Mutating a minibinder against a clostridial UPF0102 protein

The target was the UPF0102 protein SAMN02745178_01131 from Clostridia, or possibly one domain of it. Its binding site spanned the face of a helix near the N terminus, together with neighbouring strands and loops.

Target sequence: MTDVGRTGEAVAAKYYQQRGWLLLNHNYRTRLGELDLILYKENTLVFAEVKTRTGAMLDRPAAAVDARKQNRLILAAQQYLQHSPYRDAAIRFDVVEVTPAARGWQVHCIPGAFEC

Starting minibinder, 91 residues: MRRRLIRRIRYDPDNPEEFVRRLRELKEEVFPPGDDFEIDEELFEEVEELIREISRESGLSEDLLWLLFFRAAPFESGGDLLRFIKEYEER

Folding the sequences together gives this model.
């Protein structure tokens, strides 16, 4: 049985890779929080939060990334950067919404959805 | 192609480049060429099972195996791949 969250992360990864982004990490977990996708291109490091909505979840409003979640993502990103060869890159946090379409899936990327 | 093809992918630390190449080929089957985001859902379910089997047999984490599956850029050498795996698992 396919995990719908994993499907959404796969779709989001393809979205970025088609645009030349290198996937550095996936599901990077810390005690402080979890980063869904970590991507790199041309001195820019993106931490992407993937929001997948299907079936019953489509009946609910899309949840914004609230301030508590933003803080946890920022702290997890800081931990990632401590040992990353890319720690001097420009930093960006994206939100990527993945929803069903008539043929496969559709992606709505909100680049720089929030700032540190 | 059918589930049997997928089940022939194994991690071999003496030939890690072949392992990654075969994972990349499998990704292309799951995500057929094109600008849309169609996914072969049945094949992707087989990939999930394969990832769990490889993790159990090799000791590599499922998250690392998913990263290797999704990663587009090739490693420059088998040594670079093995170093990437080691560094990932040491965090």
């Amino acid at each position: 049985m396919t995990d719908v969250g994993r499907t959404g992360e796969a779709v989001a990864a393809k979205y970025y890779q088609q645009r030349g982004w290198l996937l550095l990490n996936h599901n990077y977990r810390t005690r402080l929080g979890e980063l869904d996708l970590i991507l790199y291109k041309e001195n820019t490091l993106v931490f992407a939060e993937v929001k997948t909505r299907t079936g019953a979840m489509l009946d609910r409003p899309a949840a914004a990334v609230d301030a508590r979640k933003q803080n946890r993502l920022i702290l997890a990103a800081q931990q990632y950067l401590q040992h990353s060869p890319y720690r001097d890159a420009a930093i960006r946090f994206d939100v990527v919404e993945v929803t069903p379409a008539a043929r496969g899936w559709q992606v709505h990327c909100i680049p720089g959805a929030f700032e540190c | 192609m059918r589930r049997r093809l997928i089940r022939r992918i194994r991690y071999d630390p003496d030939n890690p480049e072949e392992f990654v190449r075969r994972l990349r080929e499998l990704k292309e089957e799951v995500f057929p060429p094109g600008d849309d985001f169609e996914i072969d859902e049945e094949l992707f379910e087989e990939v999930e099972e394969l990832i769990r089997e490889i993790s159990r047999e090799s000791g590599l984490s499922e998250d690392l195996l998913w990263l290797l599956f999704f990663r587009a850029a090739p490693f420059e050498s088998g040594g670079d791949l093995l170093r990437f795996i080691k560094e990932y698992e040491e965090r």

In the starting model, a binder loop carrying F31, F37 and I39 lay across the target helix and target W105. The binder's second helix met the beginning of the target helix, and its third lay along the target strand around L23 to H26. All structures and mutational effects described here were computed, not measured. Each trial began from the running best, initially the starting design.

Trial 1 made F44->S in the binder's second helix, where the phenylalanine had rested against target T2, R6, T7 and A10. The predicted effect on binding was strongly detrimental. The variant could not be placed reliably on the target, so there were no new contacts to read. A small polar serine probably could not cover the methyl groups and other nonpolar atoms that the ring had buried.

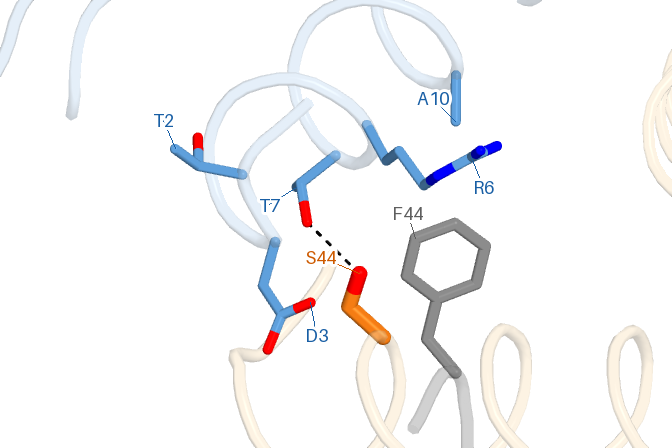
F44->S near target T2, D3, R6, T7 and A10, with the old side chain in gray, the new one in orange and target residues in blue. Throughout, dashed lines are the polar contacts of just the one model drawn; the description keeps to bonds found in a majority of the models.

Trial 2 made F31->A in the binder loop, whose ring had lain against target A10 and K14. As a variant of the running best, it was predicted to be a far weaker binder. No dependable arrangement of the complex emerged. The tiny side chain of target A10 leaves room for a large partner, and alanine was likely too short to reach it or the hydrocarbon stem of the lysine.

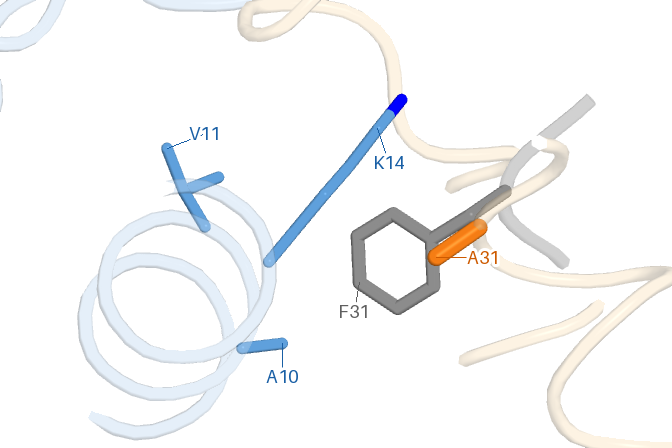
F31->A beside target A10, V11 and K14.

Trial 3 made F70->Y in the third helix, where the binder residue had touched target A10, L23 and H26 and hydrogen bonded through its backbone to target Q17. Applied to this binder, the mutation was predicted to be beneficial, and it became the running best. Tyrosine kept the same contacts. Elsewhere, binder D63 gained a backbone hydrogen bond to target H26, while binder G34 lost its bond to target Q18. Keeping the ring presumably preserved the fit, but the hydroxyl had no clear partner in this model to explain the gain.

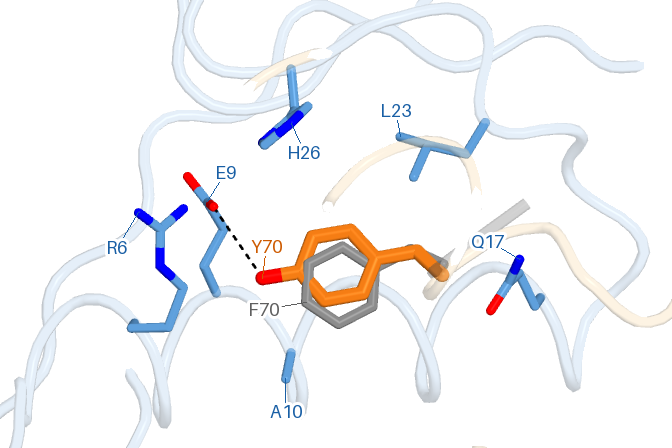
F70->Y among target R6, E9, A10, Q17, L23 and H26.

Trial 4 made L67->F, also in the third helix. The leucine had nestled along target L23, L24, N25 and H26, with a backbone hydrogen bond to the histidine. The variant was expected to show much weaker binding than the running best, and its position on the target was uncertain. A larger, stiffer ring may have held the helix away from a strand that leucine fitted closely.

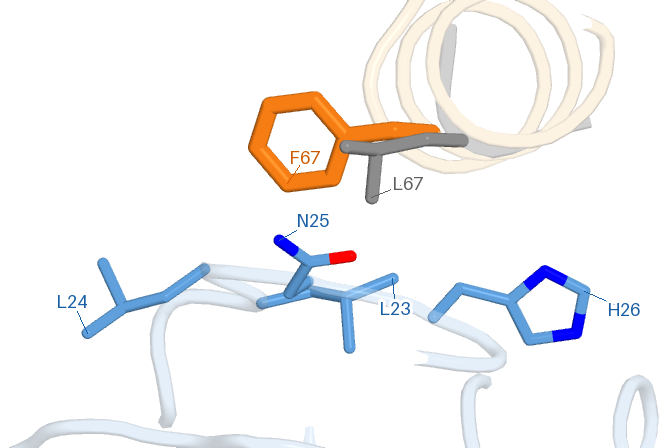
L67->F against target L23, L24, N25 and H26.

Trial 5 looked at I39->W, at a loop position that had contacted target V11 and W105. The predicted call was reduced binding. Tryptophan touched target T7 and W105 and made a main-chain hydrogen bond with target R103. However, binder F37 lost its packing against target V11 and Y15 and its main-chain bond with target W105. The bulky ring probably displaced its neighbour, at a cost that new contacts here and elsewhere did not repay.

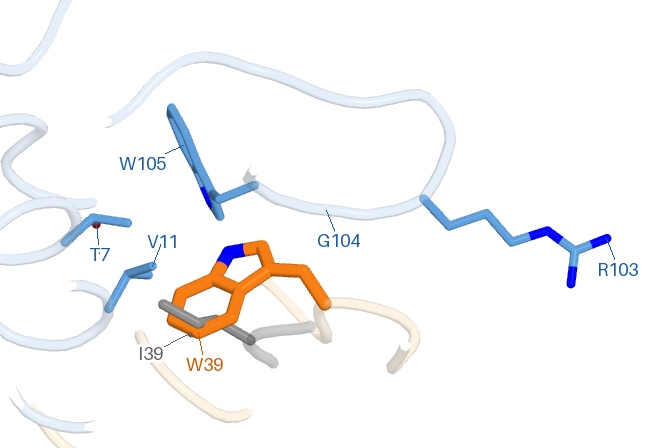
I39->W with target T7, V11, R103, G104 and W105.

Trial 6 made F44->P, replacing a ring that in the running best sat against target R6 and A10. The computed effect on binding was severely detrimental, and the model gave no trustworthy placement. Proline lacks the amide hydrogen used in helical hydrogen bonds and may have distorted the second helix. Since serine had also fared badly, losing the large nonpolar side chain was the simplest shared explanation.

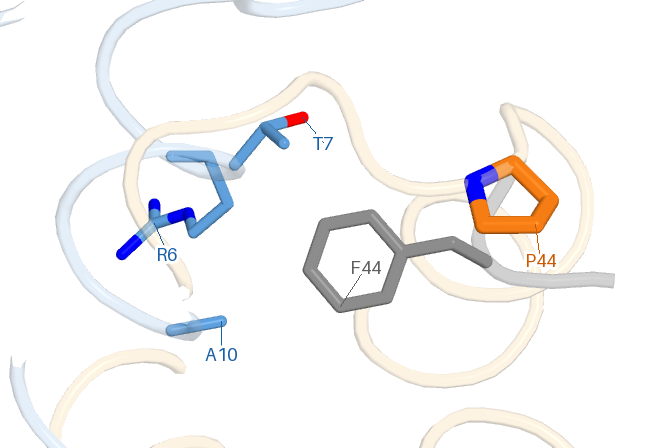
F44->P, laid onto the earlier design's pose, near target R6, T7 and A10.

Trial 7 made G34->E, at a loop glycine that had only grazed target Q18. As a variant of the running best, it was modelled as a weaker binder. The glutamate found no lasting partner, and binder F37 slipped from target V11 and K14, although binder F44 picked up target T7. Glycine allows backbone angles that other residues resist, so replacing it may have reshaped the loop.

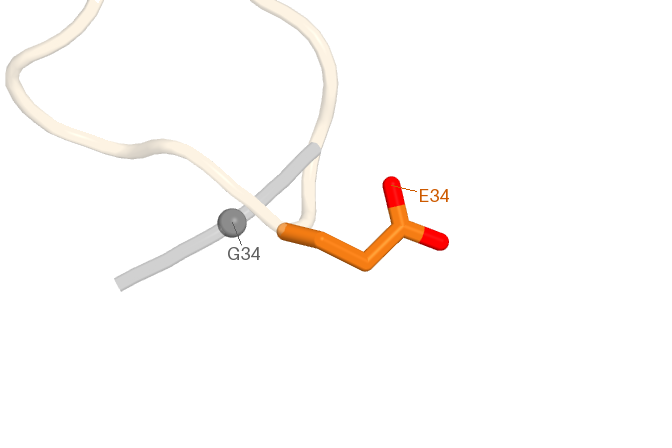
G34->E, with no target residue close enough to be drawn.

Trial 8 combined E45->A/R71->H. Binder E45, in the second helix, had touched target T2. Binder R71, in the third, had lain on target L22 and L23 and hydrogen bonded to the latter's backbone. Applied to this binder, the pair was predicted to be detrimental. Alanine made no consistent contact, and histidine merely brushed target Q17 and L22. Losing arginine's long reach to the strand was a plausible cause, though the two mutations were not tested separately.

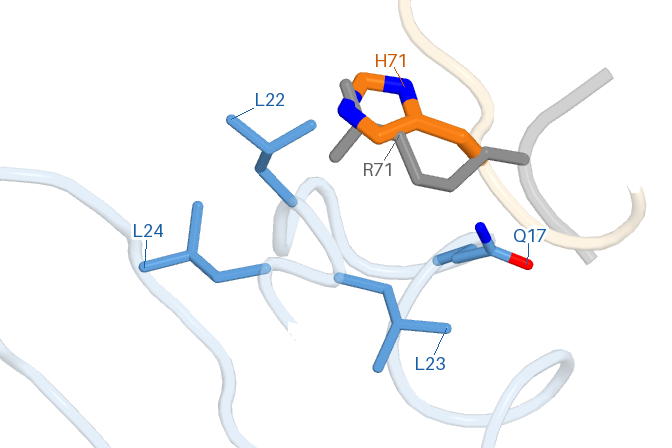
R71->H near target Q17, L22, L23 and L24.

Trial 9 made E41->D in the second helix, where the glutamate had only marginal contact with target W105. The variant was expected to show weaker binding than the running best. Aspartate made similarly faint contact with target T2, and binder G34 regained its backbone bond to target Q18. These contacts did not explain the result, although aspartate's lower preference for helices might have contributed.

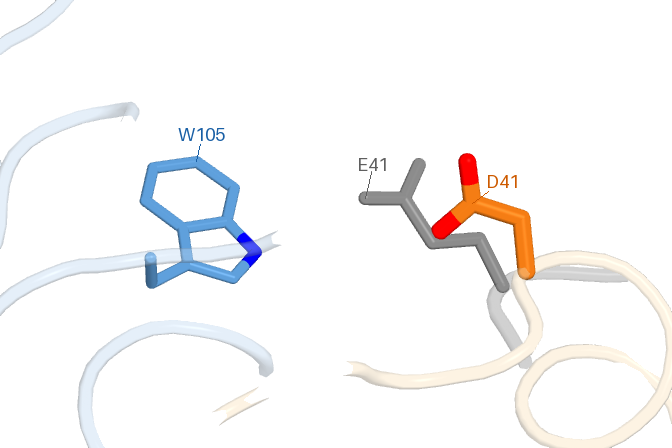
E41->D near target W105.

Trial 10 looked at D63->W in the third helix. The aspartate had formed a salt bridge with target R29 and a backbone hydrogen bond to target H26. The predicted call was greatly reduced binding, with no well-defined complex. Tryptophan removed the charge that complemented the arginine and added considerable bulk, and either could have been responsible.

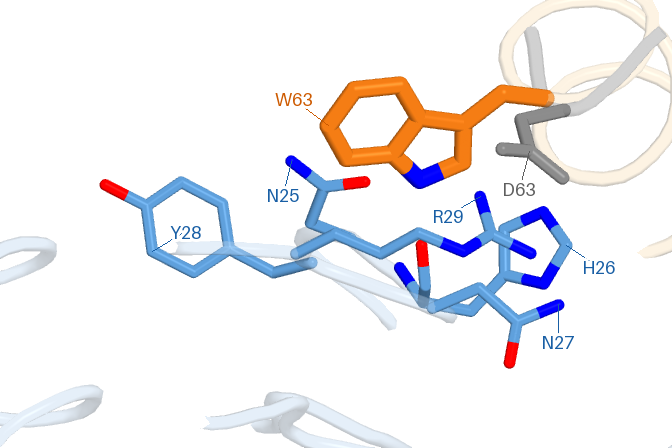
D63->W, laid onto the earlier design's pose, beside target N25, H26, N27, Y28 and R29.

Trial 11 made K27->Y in the first helix, where the lysine had hydrogen bonded to target Q17. The predicted effect on binding was favorable, and the mutation joined F70->Y in the running best. Tyrosine only skimmed target K14, while target Q17 now bonded to the backbone of binder A72. The benefit may have been indirect, with the glutamine freed to engage the third helix.

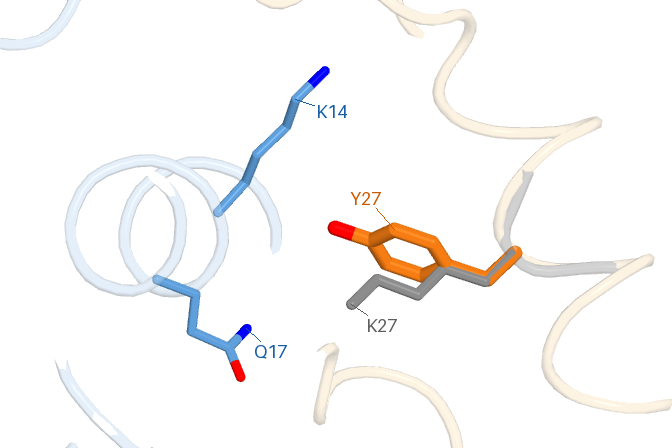
K27->Y near target K14 and Q17.

Trial 12 combined F37->H/F44->L. Binder F37 had sat among target V11, K14, Y15, W105 and V107, sharing a main-chain hydrogen bond with the tryptophan, and binder F44 had covered target R6 and A10. As a variant of the running best, this was predicted to be a weaker binder. Histidine kept the main-chain bond and the packing against target W105 and V107, but let go of the target helix. Leucine touched only target T7. Binder E41 gained a hydrogen bond to target W105, and binder A72 lost its bond to target Q17. Reduced nonpolar coverage was the likely cost, though it could not be assigned to either mutation alone.

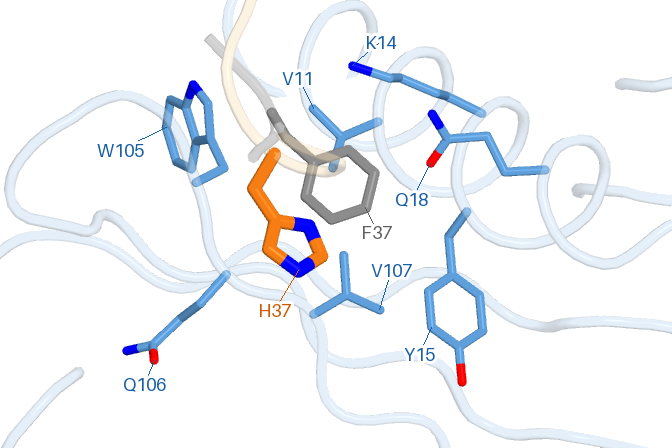
F37->H among target V11, K14, Y15, Q18, W105, Q106 and V107.

Trial 13 made E45->R, at a second-helix glutamate that now lay near the similarly negative target D3. Applied to this binder, it was predicted to be neutral, and it was not carried forward. Arginine formed no persistent contact. Reversing the charge removed a possible repulsion, but the position was perhaps too exposed to water for that to matter.

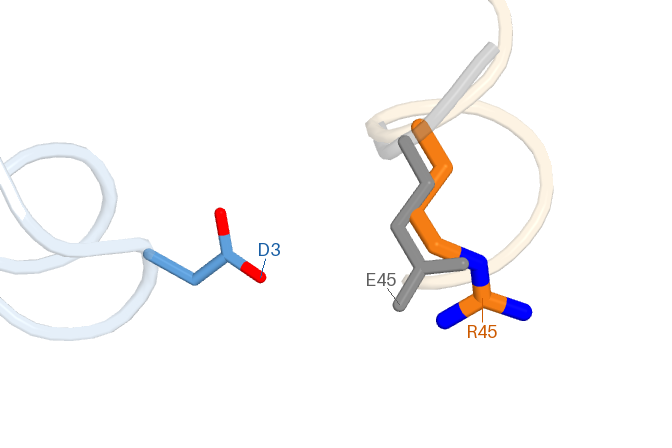
E45->R near target D3.

Trial 14 combined E38->W/W66->Q. Binder E38, in the loop, had leaned on target R103 and formed a salt bridge with it, while binder W66, in the third helix, had lain against target R6. The variant was expected to show binding on par with the running best, and was not kept. The new tryptophan rested on target R103 and G104, and the glutamine hydrogen bonded to target R6 and touched target H26. Each position may have traded one useful interaction for another, or a gain at one may have masked a loss at the other.

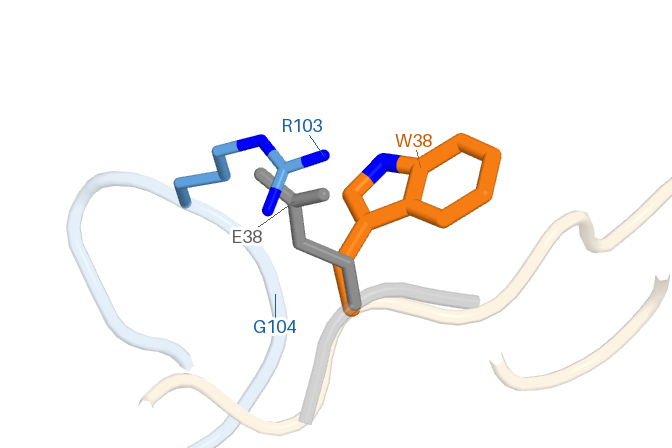
E38->W beside target R103 and G104.

Trial 15 looked at P33->G/P74->S, in the loop and third helix respectively, where neither proline had kept contact with the target. The predicted call was greatly enhanced binding, and both mutations entered the running best. Glycine still had no regular partner and serine scarcely reached target Q17, but the loop's contacts shifted. The backbones of binder G34 and D35 gained hydrogen bonds to target K14 and Q18 respectively, and binder F37 also reached that glutamine. Meanwhile, binder P32 lost its backbone bond to target K14, and binder I39 left target V11 and W105. Removing proline's constraints plausibly let the backbone settle more closely, though neither mutation could be credited alone.

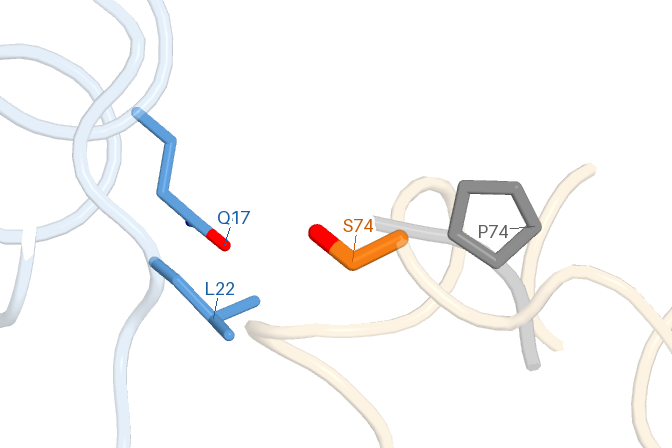
P74->S near target Q17 and L22.

Trial 16 made F31->Y, at the loop ring that still lay against target A10 and K14. The computed effect on binding was strongly detrimental. Tyrosine stayed against target K14 but exchanged packing on target A10 for a hydrogen bond to its backbone. Although some contacts appeared elsewhere, the newly gained bonds from binder G34 and D35 vanished, and binder F44 lost target T7. Making room for the hydroxyl probably pushed the loop out of place. The same substitution had helped at binder position 70, so its value appeared to depend on the surroundings of the ring's tip.

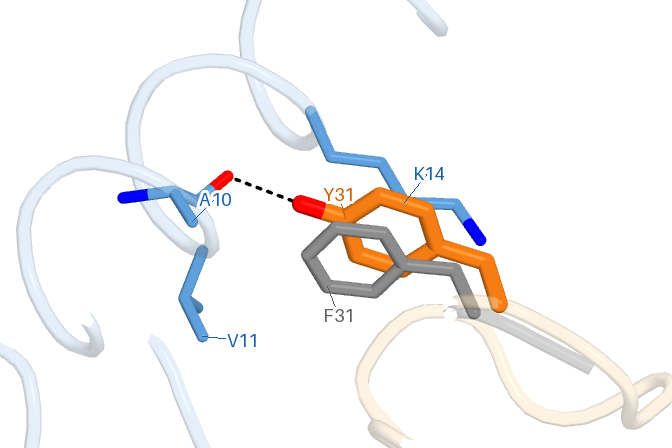
F31->Y beside target A10, V11 and K14.

The best design overall came from trial 15 and carried K27->Y/P33->G/F70->Y/P74->S. It was predicted to bind far better than the starting design, with a confidently modelled interface. In that model, binder Y70 also hydrogen bonded to target E9 and touched target A13.

Final sequence: MRRRLIRRIRYDPDNPEEFVRRLRELYEEVFPGGDDFEIDEELFEEVEELIREISRESGLSEDLLWLLFYRAASFESGGDLLRFIKEYEER

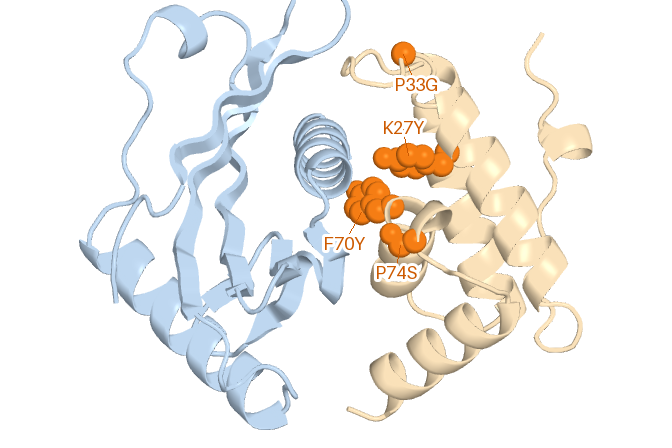
The whole final complex, with the target in pale blue, the binder in pale orange and the side chains that differ from the start as orange spheres.

Taken together, the predictions favored a binder that covered the target helix with aromatic rings. That meant phenylalanine at binder position 31 over target A10 and K14, at 37 between the helix and target W105, and at 44 over target R6, T7 and A10, with tyrosine at 70 near target E9. Along the target strand, they favored a close-fitting leucine at binder position 67, an aspartate at 63 facing target R29, and probably an arginine at 71 reaching the backbone of target L23. The evidence for binder positions 37 and 71 was less direct, since each was changed only in a pair.

Around this core, the predictions favored tyrosine at binder position 27, glycine at 34, and glycine at 33 together with serine at 74, with the loop backbone able to bond to target K14 and Q18. Arginine at binder position 45 and the paired changes at 38 and 66 were tolerated. The binder changes to avoid were shrinking the side chain at 31 or 44, adding a hydroxyl at 31, putting bulky rings at 39, 63 or 67, placing glutamate at 34, and shortening the glutamate at 41.